An arginine stands out from a highly charged loop on the Ig-like V-type domain of human pregnancy-specific beta-1-glycoprotein 5. That loop and a neighbouring sheet of hydrophobic and aromatic side chains form the site addressed here by a nanobody.

Target sequence: QVTIEALPPKVSEGKDVLLLVHNLPQNLAGYIWYKGQLMDLYHYITSYVVDGQINIYGPAYTGRETVYSNASLLIQNVTREDAGSYTLHIIKRGDRTRGVTGYFTFNLYL

Starting nanobody: DVQLQASGGGSVQAGGSLRLSCVASQNITDFILMGWYRQVPGSQRERVALIYNSNLNYAGSVEGRFTISRDNAKNSIYLQMNNLKPEDSAVYYCRAADFWDYWGQGTQVTVSS

Predicted structure:
């Protein structure tokens, strides 16, 4: 079961937050981060493709996000627009094999 | 369902060229990534070339000899294969990814010495 937590758990505007991913599958083909609860190209932030160790950036990428090989997402200099829901979709290896999706929501403090 | 139809394979002597085509059943701008893989019997499929956004990625064994390209209007990607070697003989598969990992049926390339 993939889970996500914020570090720090309470983040203020202008600070950094790490969306730390736990229980990442061992046989994944890659993963995709989306802003919001919809997994579409409009909300696509960034992805990682294991074959070739490739980072791919989408239309929702602001230049302040960094994705790590363990799927965790760092957001630097958080703004009010960054608050809200995030979706992580993990693509498992295999033609049309169903992946794993994790959801997370954070609010700004102060 | 996403369908990927690869074509353009065939037989050629070493040093020759071939161009592979892959037509998708839907708008390829909807995919995060597309590319070409190849497989010889008894082995895993191996990456040949990937295209994503405006970036290209090649396996070291084909860099400088193969060129991947994309034509959004034709919902197609291509693999121009130059200076072919017997080691390039394989079934070449088209791949696309969004939420899921999609594969075409493949097209055979045979390079004779």
């Amino acid at each position: 079961q993939v889970t996500i937590e914020a570090l720090p758990p309470k983040v203020s505007e202008g600070k950094d937050v790490l969306l730390l991913v736990h229980n990442l599958p061992q046989n994944l083909a890659g993963y995709i981060w989306y802003k919001g609860q919809l997994m579409d190209l409009y909300h696509y932030i960034t992805s990682y493709v294991v074959d070739g160790q490739i980072n791919i950036y989408g239309p929702a990428y602001t230049g302040r996000e960094t994705v790590y090989s363990n799927a965790s997402l760092l957001i630097q200099n958080v703004t009010r627009e960054d608050a809200g829901s995030y979706t992580l979709h993990i693509i498992k290896r295999g033609d049309r094999t169903r992946g794993v999706t994790g959801y997370f929501t954070f609010n700004l403090y102060l | 369902d996403v369908q990927l139809q690869a074509s353009g394979g065939g037989s050629v002597q070493a040093g020759g060229s071939l161009r592979l085509s892959c037509v998708a059943s839907q708008n390829i701008t909807d995919f995060i990534l597309m590319g070409w893989y190849r497989q010889v019997p008894g082995s895993q499929r191996e990456r040949v070339a990937l295209i994503y956004n405006s970036n290209l990625n090649y396996a070291g064994s084909v860099e400088g000899r193969f060129t991947i390209s994309r034509d959004n209007a034709k919902n197609s990607i291509y693999l121009q294969m130059n200076n072919l070697k017997p080691e390039d003989s394989a079934v070449y598969y088209c791949r696309a990814a969004d939420f899921w990992d999609y594969w075409g049926q493949g097209t055979q390339v045979t390079v004779s010495s």

Residues are numbered sequentially along each chain, not by an antibody scheme. All structures are computed, and every effect comes from comparing modelled interfaces rather than from measurement.

The arginine is the target's Arg96. At the outset it forms a salt bridge with binder Asp1, shares a backbone hydrogen bond with binder Asp101, and touches Trp100 and Tyr102 of CDR3. The binder's CDR1 and CDR2 lie along the sheet. Each variant is made from, and compared with, the best design so far, called the reference.

Replacing Asn53 with Gly in CDR2 is predicted to impair binding. The asparagine hydrogen-bonds to the backbone of target Tyr57, and the variant cannot be placed with confidence. Glycine removes that side chain and loosens the loop, either of which could be responsible.

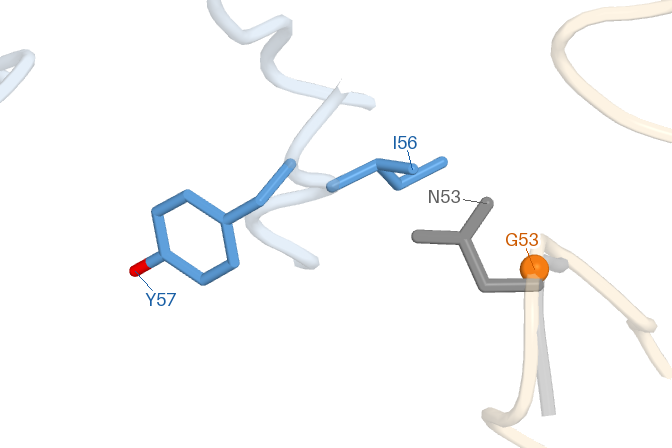
Asn53 to Gly, overlaid on the earlier pose near target Ile56 and Tyr57, with the old side chain gray, the new residue orange and the target blue. These views use one predicted model apiece and draw its polar contacts as dashes; the text follows the consensus of the predictions, so the two can differ.

Thr29 to Asn in CDR1, together with Tyr102 to Phe in CDR3, ranks about level with the reference. Thr29 only grazes target Leu41, and asparagine finds no lasting partner. Phenylalanine lies against target Arg96 as tyrosine does, suggesting that the hydroxyl is dispensable.

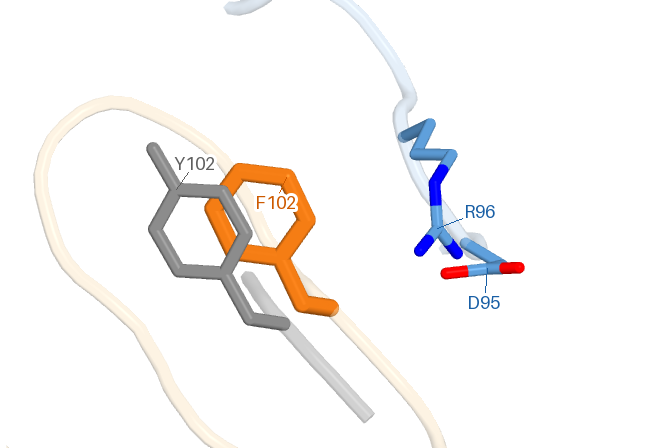
Tyr102 to Phe beside target Asp95 and Arg96.

Arg95 to Phe in CDR3 scores far below the reference. The arginine forms a salt bridge with target Asp51, and without it the pose becomes uncertain. A rigid, uncharged ring is probably a poor substitute beside a carboxylate.

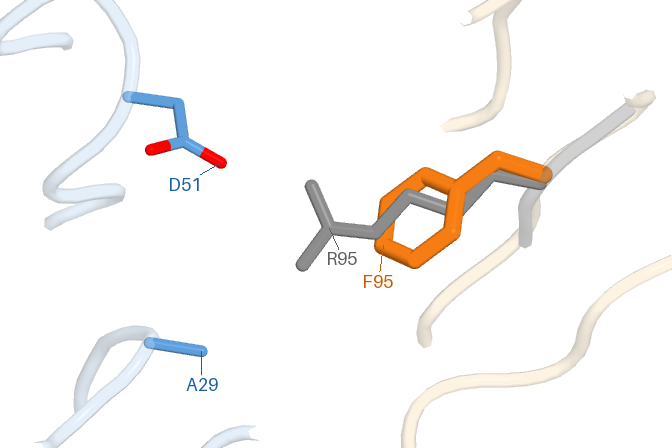
Arg95 to Phe, overlaid on the earlier pose near target Ala29 and Asp51.

Trp100 to Gly is predicted to be tolerated. The indole covers target Arg96, Thr97 and Arg98, whereas glycine hardly reaches the surface. Its neighbours adjust: binder Phe99 meets target Arg98, and binder Asp101 shifts its backbone hydrogen bond to target Asp95, although binder Trp103 loses its hold there. This rearrangement may offset the missing ring.

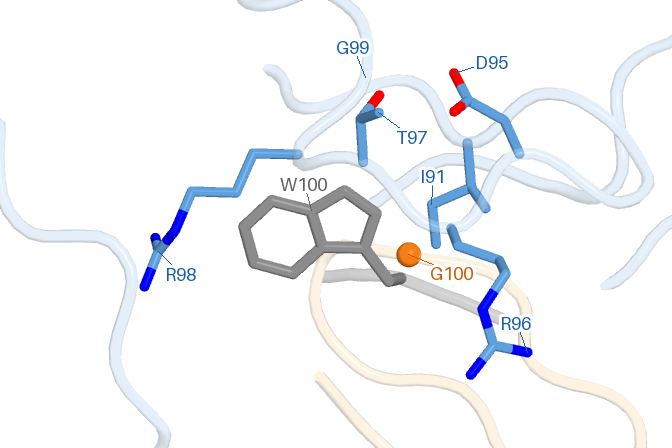
Trp100 to Gly beside target Ile91 and the loop from Asp95 to Gly99.

The pairing of Leu50 to Asn in CDR2 with Asp101 to His in CDR3 ranks worse. In the reference, Leu50 brushes target Asp51 and Ile54, while Asp101 pairs its backbone with target Arg96. The variant has no reliable pose, and the two effects cannot be separated.

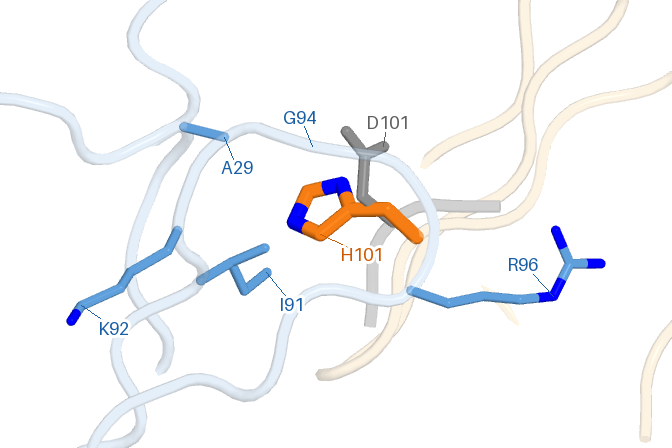
Asp101 to His, overlaid on the earlier pose near target Lys92, Gly94 and Arg96.

Leu33 to Asp in CDR1, combined with Phe99 to Leu in CDR3, is predicted to improve binding, and this variant becomes the reference. Leu99 keeps the contacts with target Tyr34 and Met39 and the backbone hydrogen bond to target His89, and now also rests against that histidine. Asp33 still touches target Ile56 but gives up Val49, and binder Arg95 loses its salt bridge. A closer fit of Leu99 is a plausible explanation, though this variant alone cannot establish it.

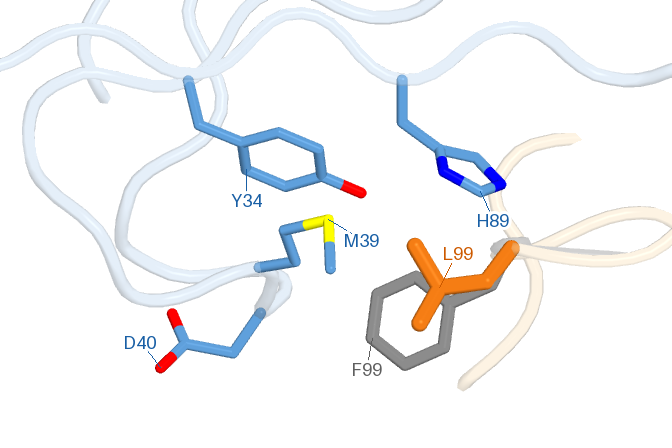
Phe99 to Leu among target Tyr34, Met39 and His89.

With Asn53 to Lys and Asn57 to Arg, both in CDR2, the design ranks far worse. In the reference, Asn53 lightly touches target Tyr44, Ile56 and Tyr57, and Asn57 lies on target Ile54. No dependable pose emerges, perhaps because long, positive side chains suit this uncharged strip badly.

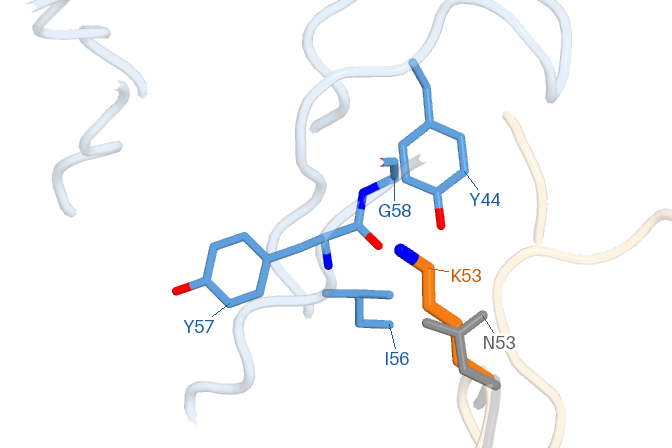
Asn53 to Lys, overlaid on the earlier pose near target Tyr44, Ile56 and Tyr57.

Asp33 to Gly with Leu99 to Glu is predicted to be severely damaging, and the model cannot settle on a complex. Glycine removes the side chain that meets target Ile56, while glutamate brings a charge to target Tyr34, Met39 and His89. Shedding water from that carboxylate could be costly, but either replacement may contribute.

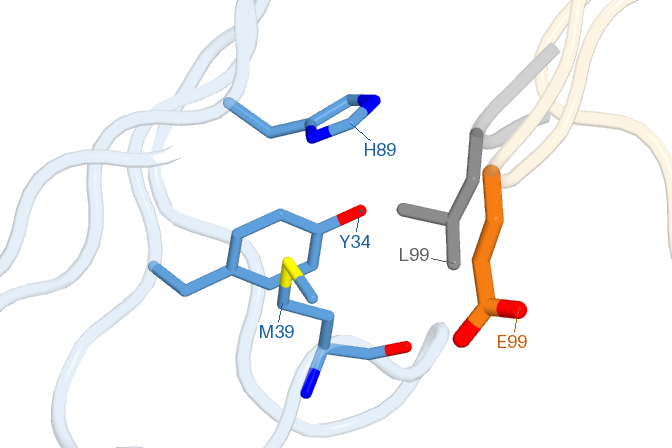
Leu99 to Glu, overlaid on the earlier pose near target Tyr34, Met39 and His89.

Ala97 to Ile in CDR3 scores above the reference and takes its place. Alanine makes no consistent contact, whereas isoleucine reaches target Ile91 and presumably fills a hydrophobic gap. Binder Arg95 regains its salt bridge to target Asp51, despite approaching the like charge of target Arg93, and binder Asp101 settles against target Gly94. These gains appear to outweigh lost contacts with target Ile56 and Tyr34.

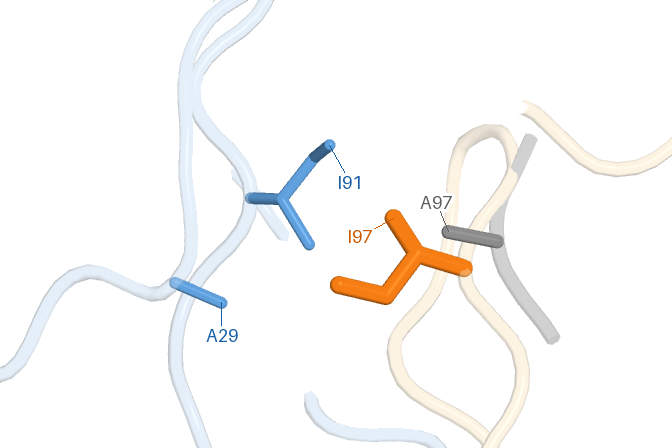
Ala97 to Ile beside target Ala29 and Ile91.

Asp33 to Leu, a return to the starting residue, is predicted to be advantageous and is carried forward. The aspartate by now touches only target Val49. Leucine spans Val49 and Ile56, aliphatic partners that offer a carboxylate nothing to bond with, and binder Leu99 recovers target Tyr34. The result also suggests that the earlier paired gain came from Leu99, although the background has since changed.

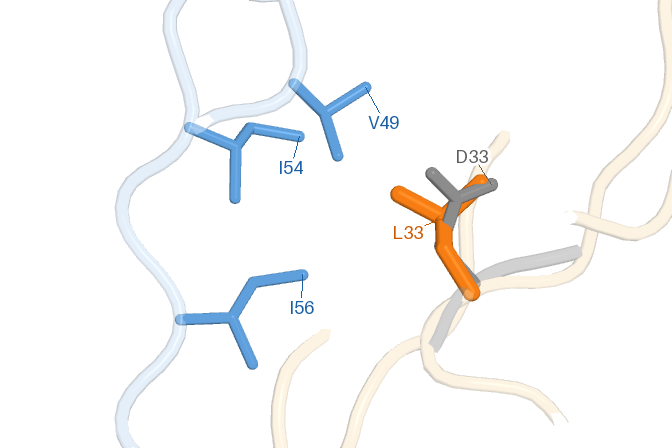
Asp33 to Leu beside target Val49, Ile54 and Ile56.

Ser54 to Arg in CDR2 leaves predicted binding essentially unchanged. Neither side chain engages the target, so the new charge probably stays in solvent. Binder Leu99 slips from target Tyr34 and Met39 at no evident cost.

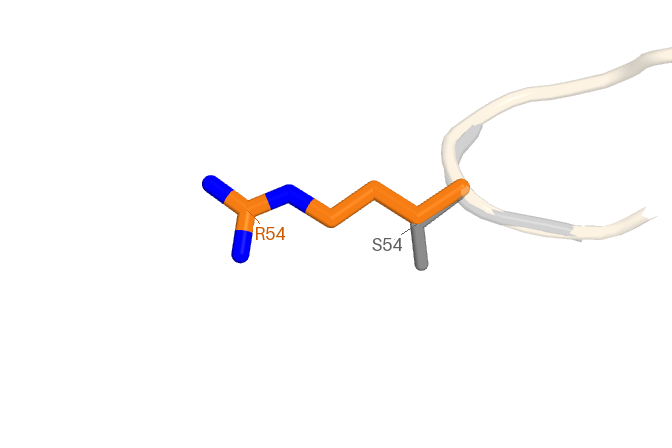
Ser54 to Arg, with no target residue near enough to draw.

Asp101 to Arg is predicted to impair binding severely. In the reference, the aspartate nestles against target Gly94 and hydrogen-bonds to its backbone, while its own backbone pairs with target Arg96. With arginine the pose is uncertain. A long cation probably neither fits this turn nor accepts its hydrogen bond, and it may be repelled by the basic loop.

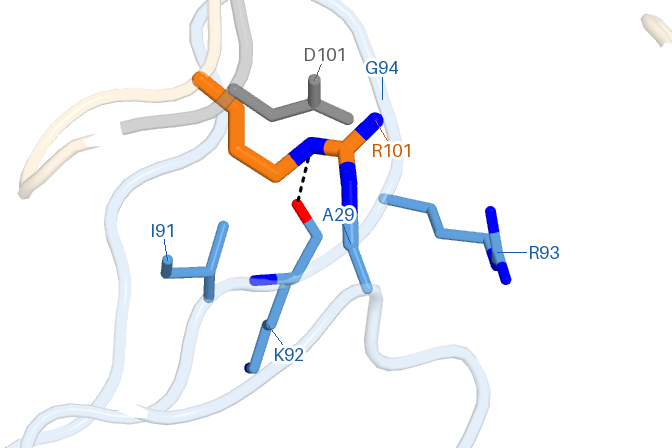
Asp101 to Arg, overlaid on the earlier pose near target Lys92, Arg93 and Gly94.

Leu56 to Thr in CDR2 scores much like the reference. Both residues stay clear of the target, which fits the indifference to a smaller, more polar side chain.

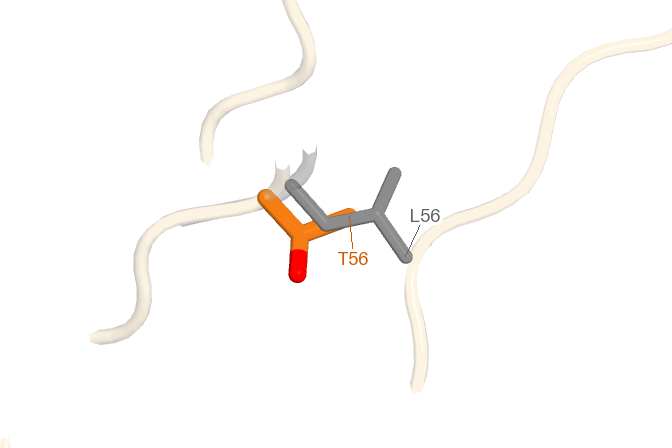
Leu56 to Thr, with no target residue within drawing range.

Ile32 to Glu in CDR1 ranks worse. The binder's isoleucine lies against the target's own Ile32 and Tyr44. Glutamate keeps the tyrosine and hydrogen-bonds to it, but loses the isoleucine, while binder Leu33 and Leu99 part from target Ile56 and Tyr34, respectively. The new bond apparently does not repay the lost hydrophobic contact.

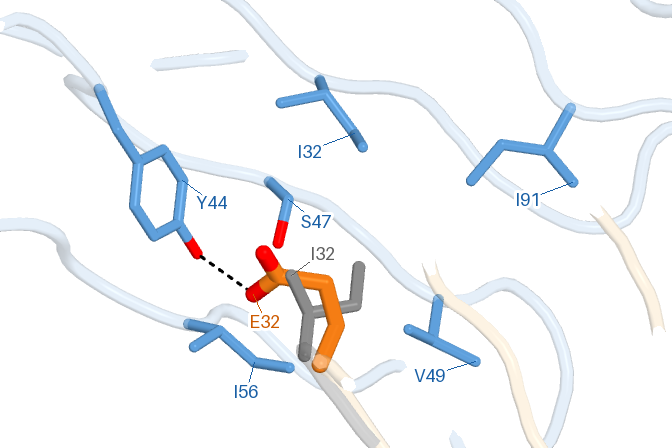
Ile32 to Glu among target Ile32, Tyr44, Val49 and Ile56.

Ile97 to Gln together with Asp101 to Ser falls far below the reference, and its placement is unreliable. Glutamine brings a polar amide to target Ile91, and serine removes the carboxylate beside target Gly94. Both are plausible liabilities, and their shares are unknown.

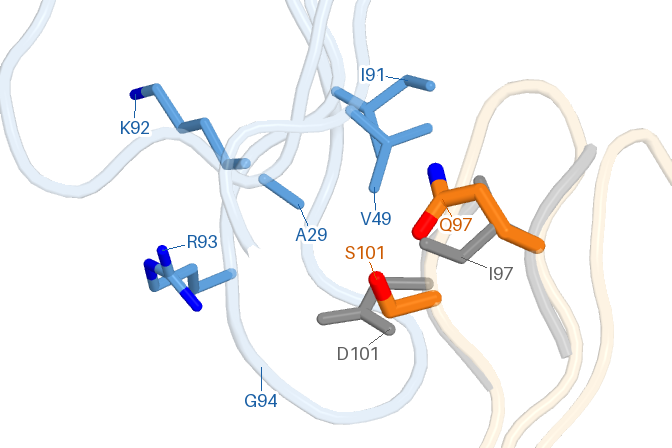
Ile97 to Gln and Asp101 to Ser, overlaid on the earlier pose near target Ile91 and Gly94.

Leu50 to Met with Leu99 to Ile is predicted to be neutral. Methionine turns a glancing approach to target Asp51 and Ile54 into fuller contact. Ile99 retains target His89, backbone hydrogen bond included, but loses Tyr34 and Met39. The effects may cancel, or both may be small.

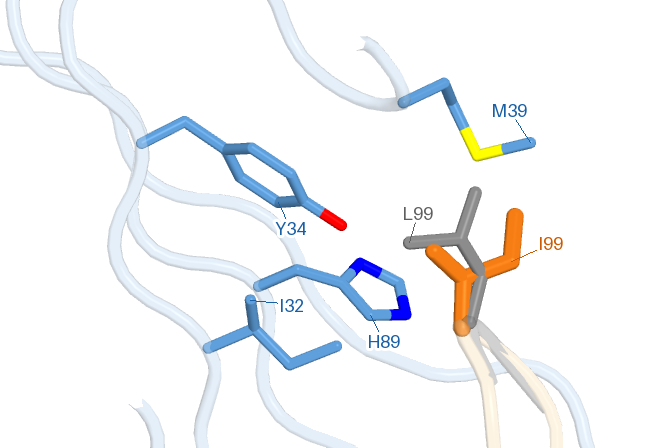
Leu99 to Ile near target Tyr34, Met39 and His89.

Ile32 to Glu, this time with Tyr102 to Asp, ranks far worse. Glu32 again hydrogen-bonds to target Tyr44. Asp102 leaves target Arg96 and only skims target Asp95, a like charge, and binder Val2 loses its backbone hydrogen bond to that arginine. Since Glu32 alone costs less, the added penalty points to position 102, where a ring seems to serve better than a charge.

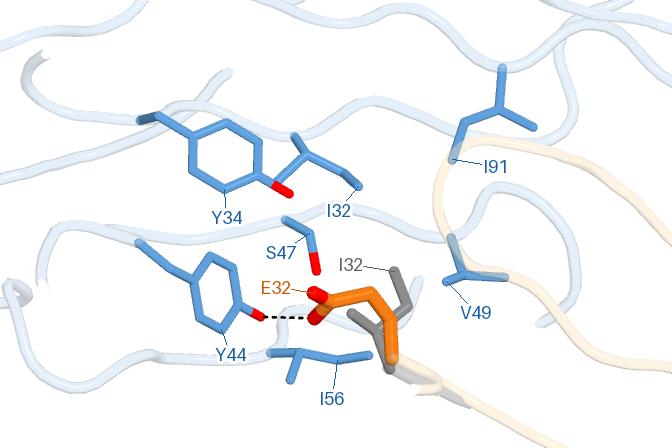
Ile32 to Glu near target Ile32, Tyr34, Tyr44 and Ile56.

Arg95 to Tyr combined with Asp101 to Tyr is predicted to be very damaging, with no well-defined pose. Bulky rings displace both the salt bridge to target Asp51 and the compact contact with target Gly94. Each position has already fared badly when altered alone, so both may contribute.

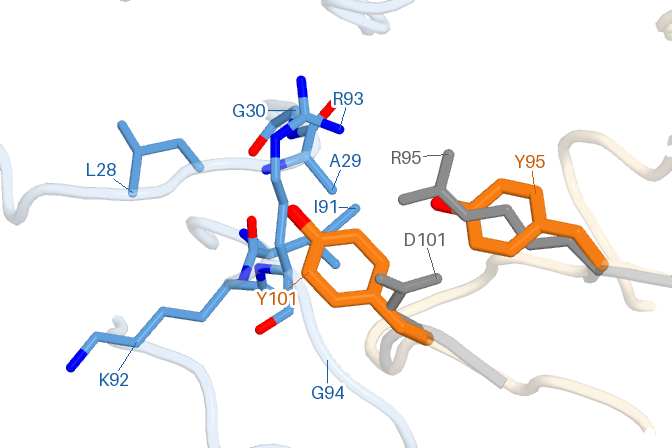
Arg95 to Tyr and Asp101 to Tyr, overlaid on the earlier pose near target Ala29, Arg93 and Gly94.

The best design overall differs from the start by Ala97 to Ile and Phe99 to Leu. It ranks far better than the starting nanobody, and its interface is predicted with confidence.

Final nanobody: DVQLQASGGGSVQAGGSLRLSCVASQNITDFILMGWYRQVPGSQRERVALIYNSNLNYAGSVEGRFTISRDNAKNSIYLQMNNLKPEDSAVYYCRAIDLWDYWGQGTQVTVSS

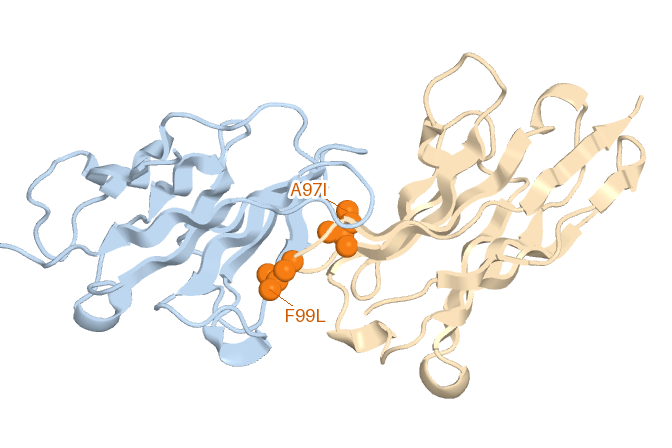
The whole final complex, with the target pale blue, the binder pale orange and the side chains that differ from the start as orange spheres.

Against the target's sheet, the predictions favor aliphatic side chains: binder Ile32 at target Ile32 and Tyr44, Leu33 across Val49 and Ile56, Ile97 on Ile91, and Leu99 beside His89. They also favor keeping binder Arg95 opposite target Asp51, Asp101 at the Gly94 turn, an aromatic ring at binder position 102 against target Arg96, and Asn53 near target Tyr57. Binder positions 54 and 56 appear permissive, and Trp100 is less necessary than its size suggests. The features to avoid are carboxylates on the hydrophobic patch, an aromatic ring in place of Arg95, a long cation in place of Asp101, and probably added positive charge where CDR2 meets the sheet.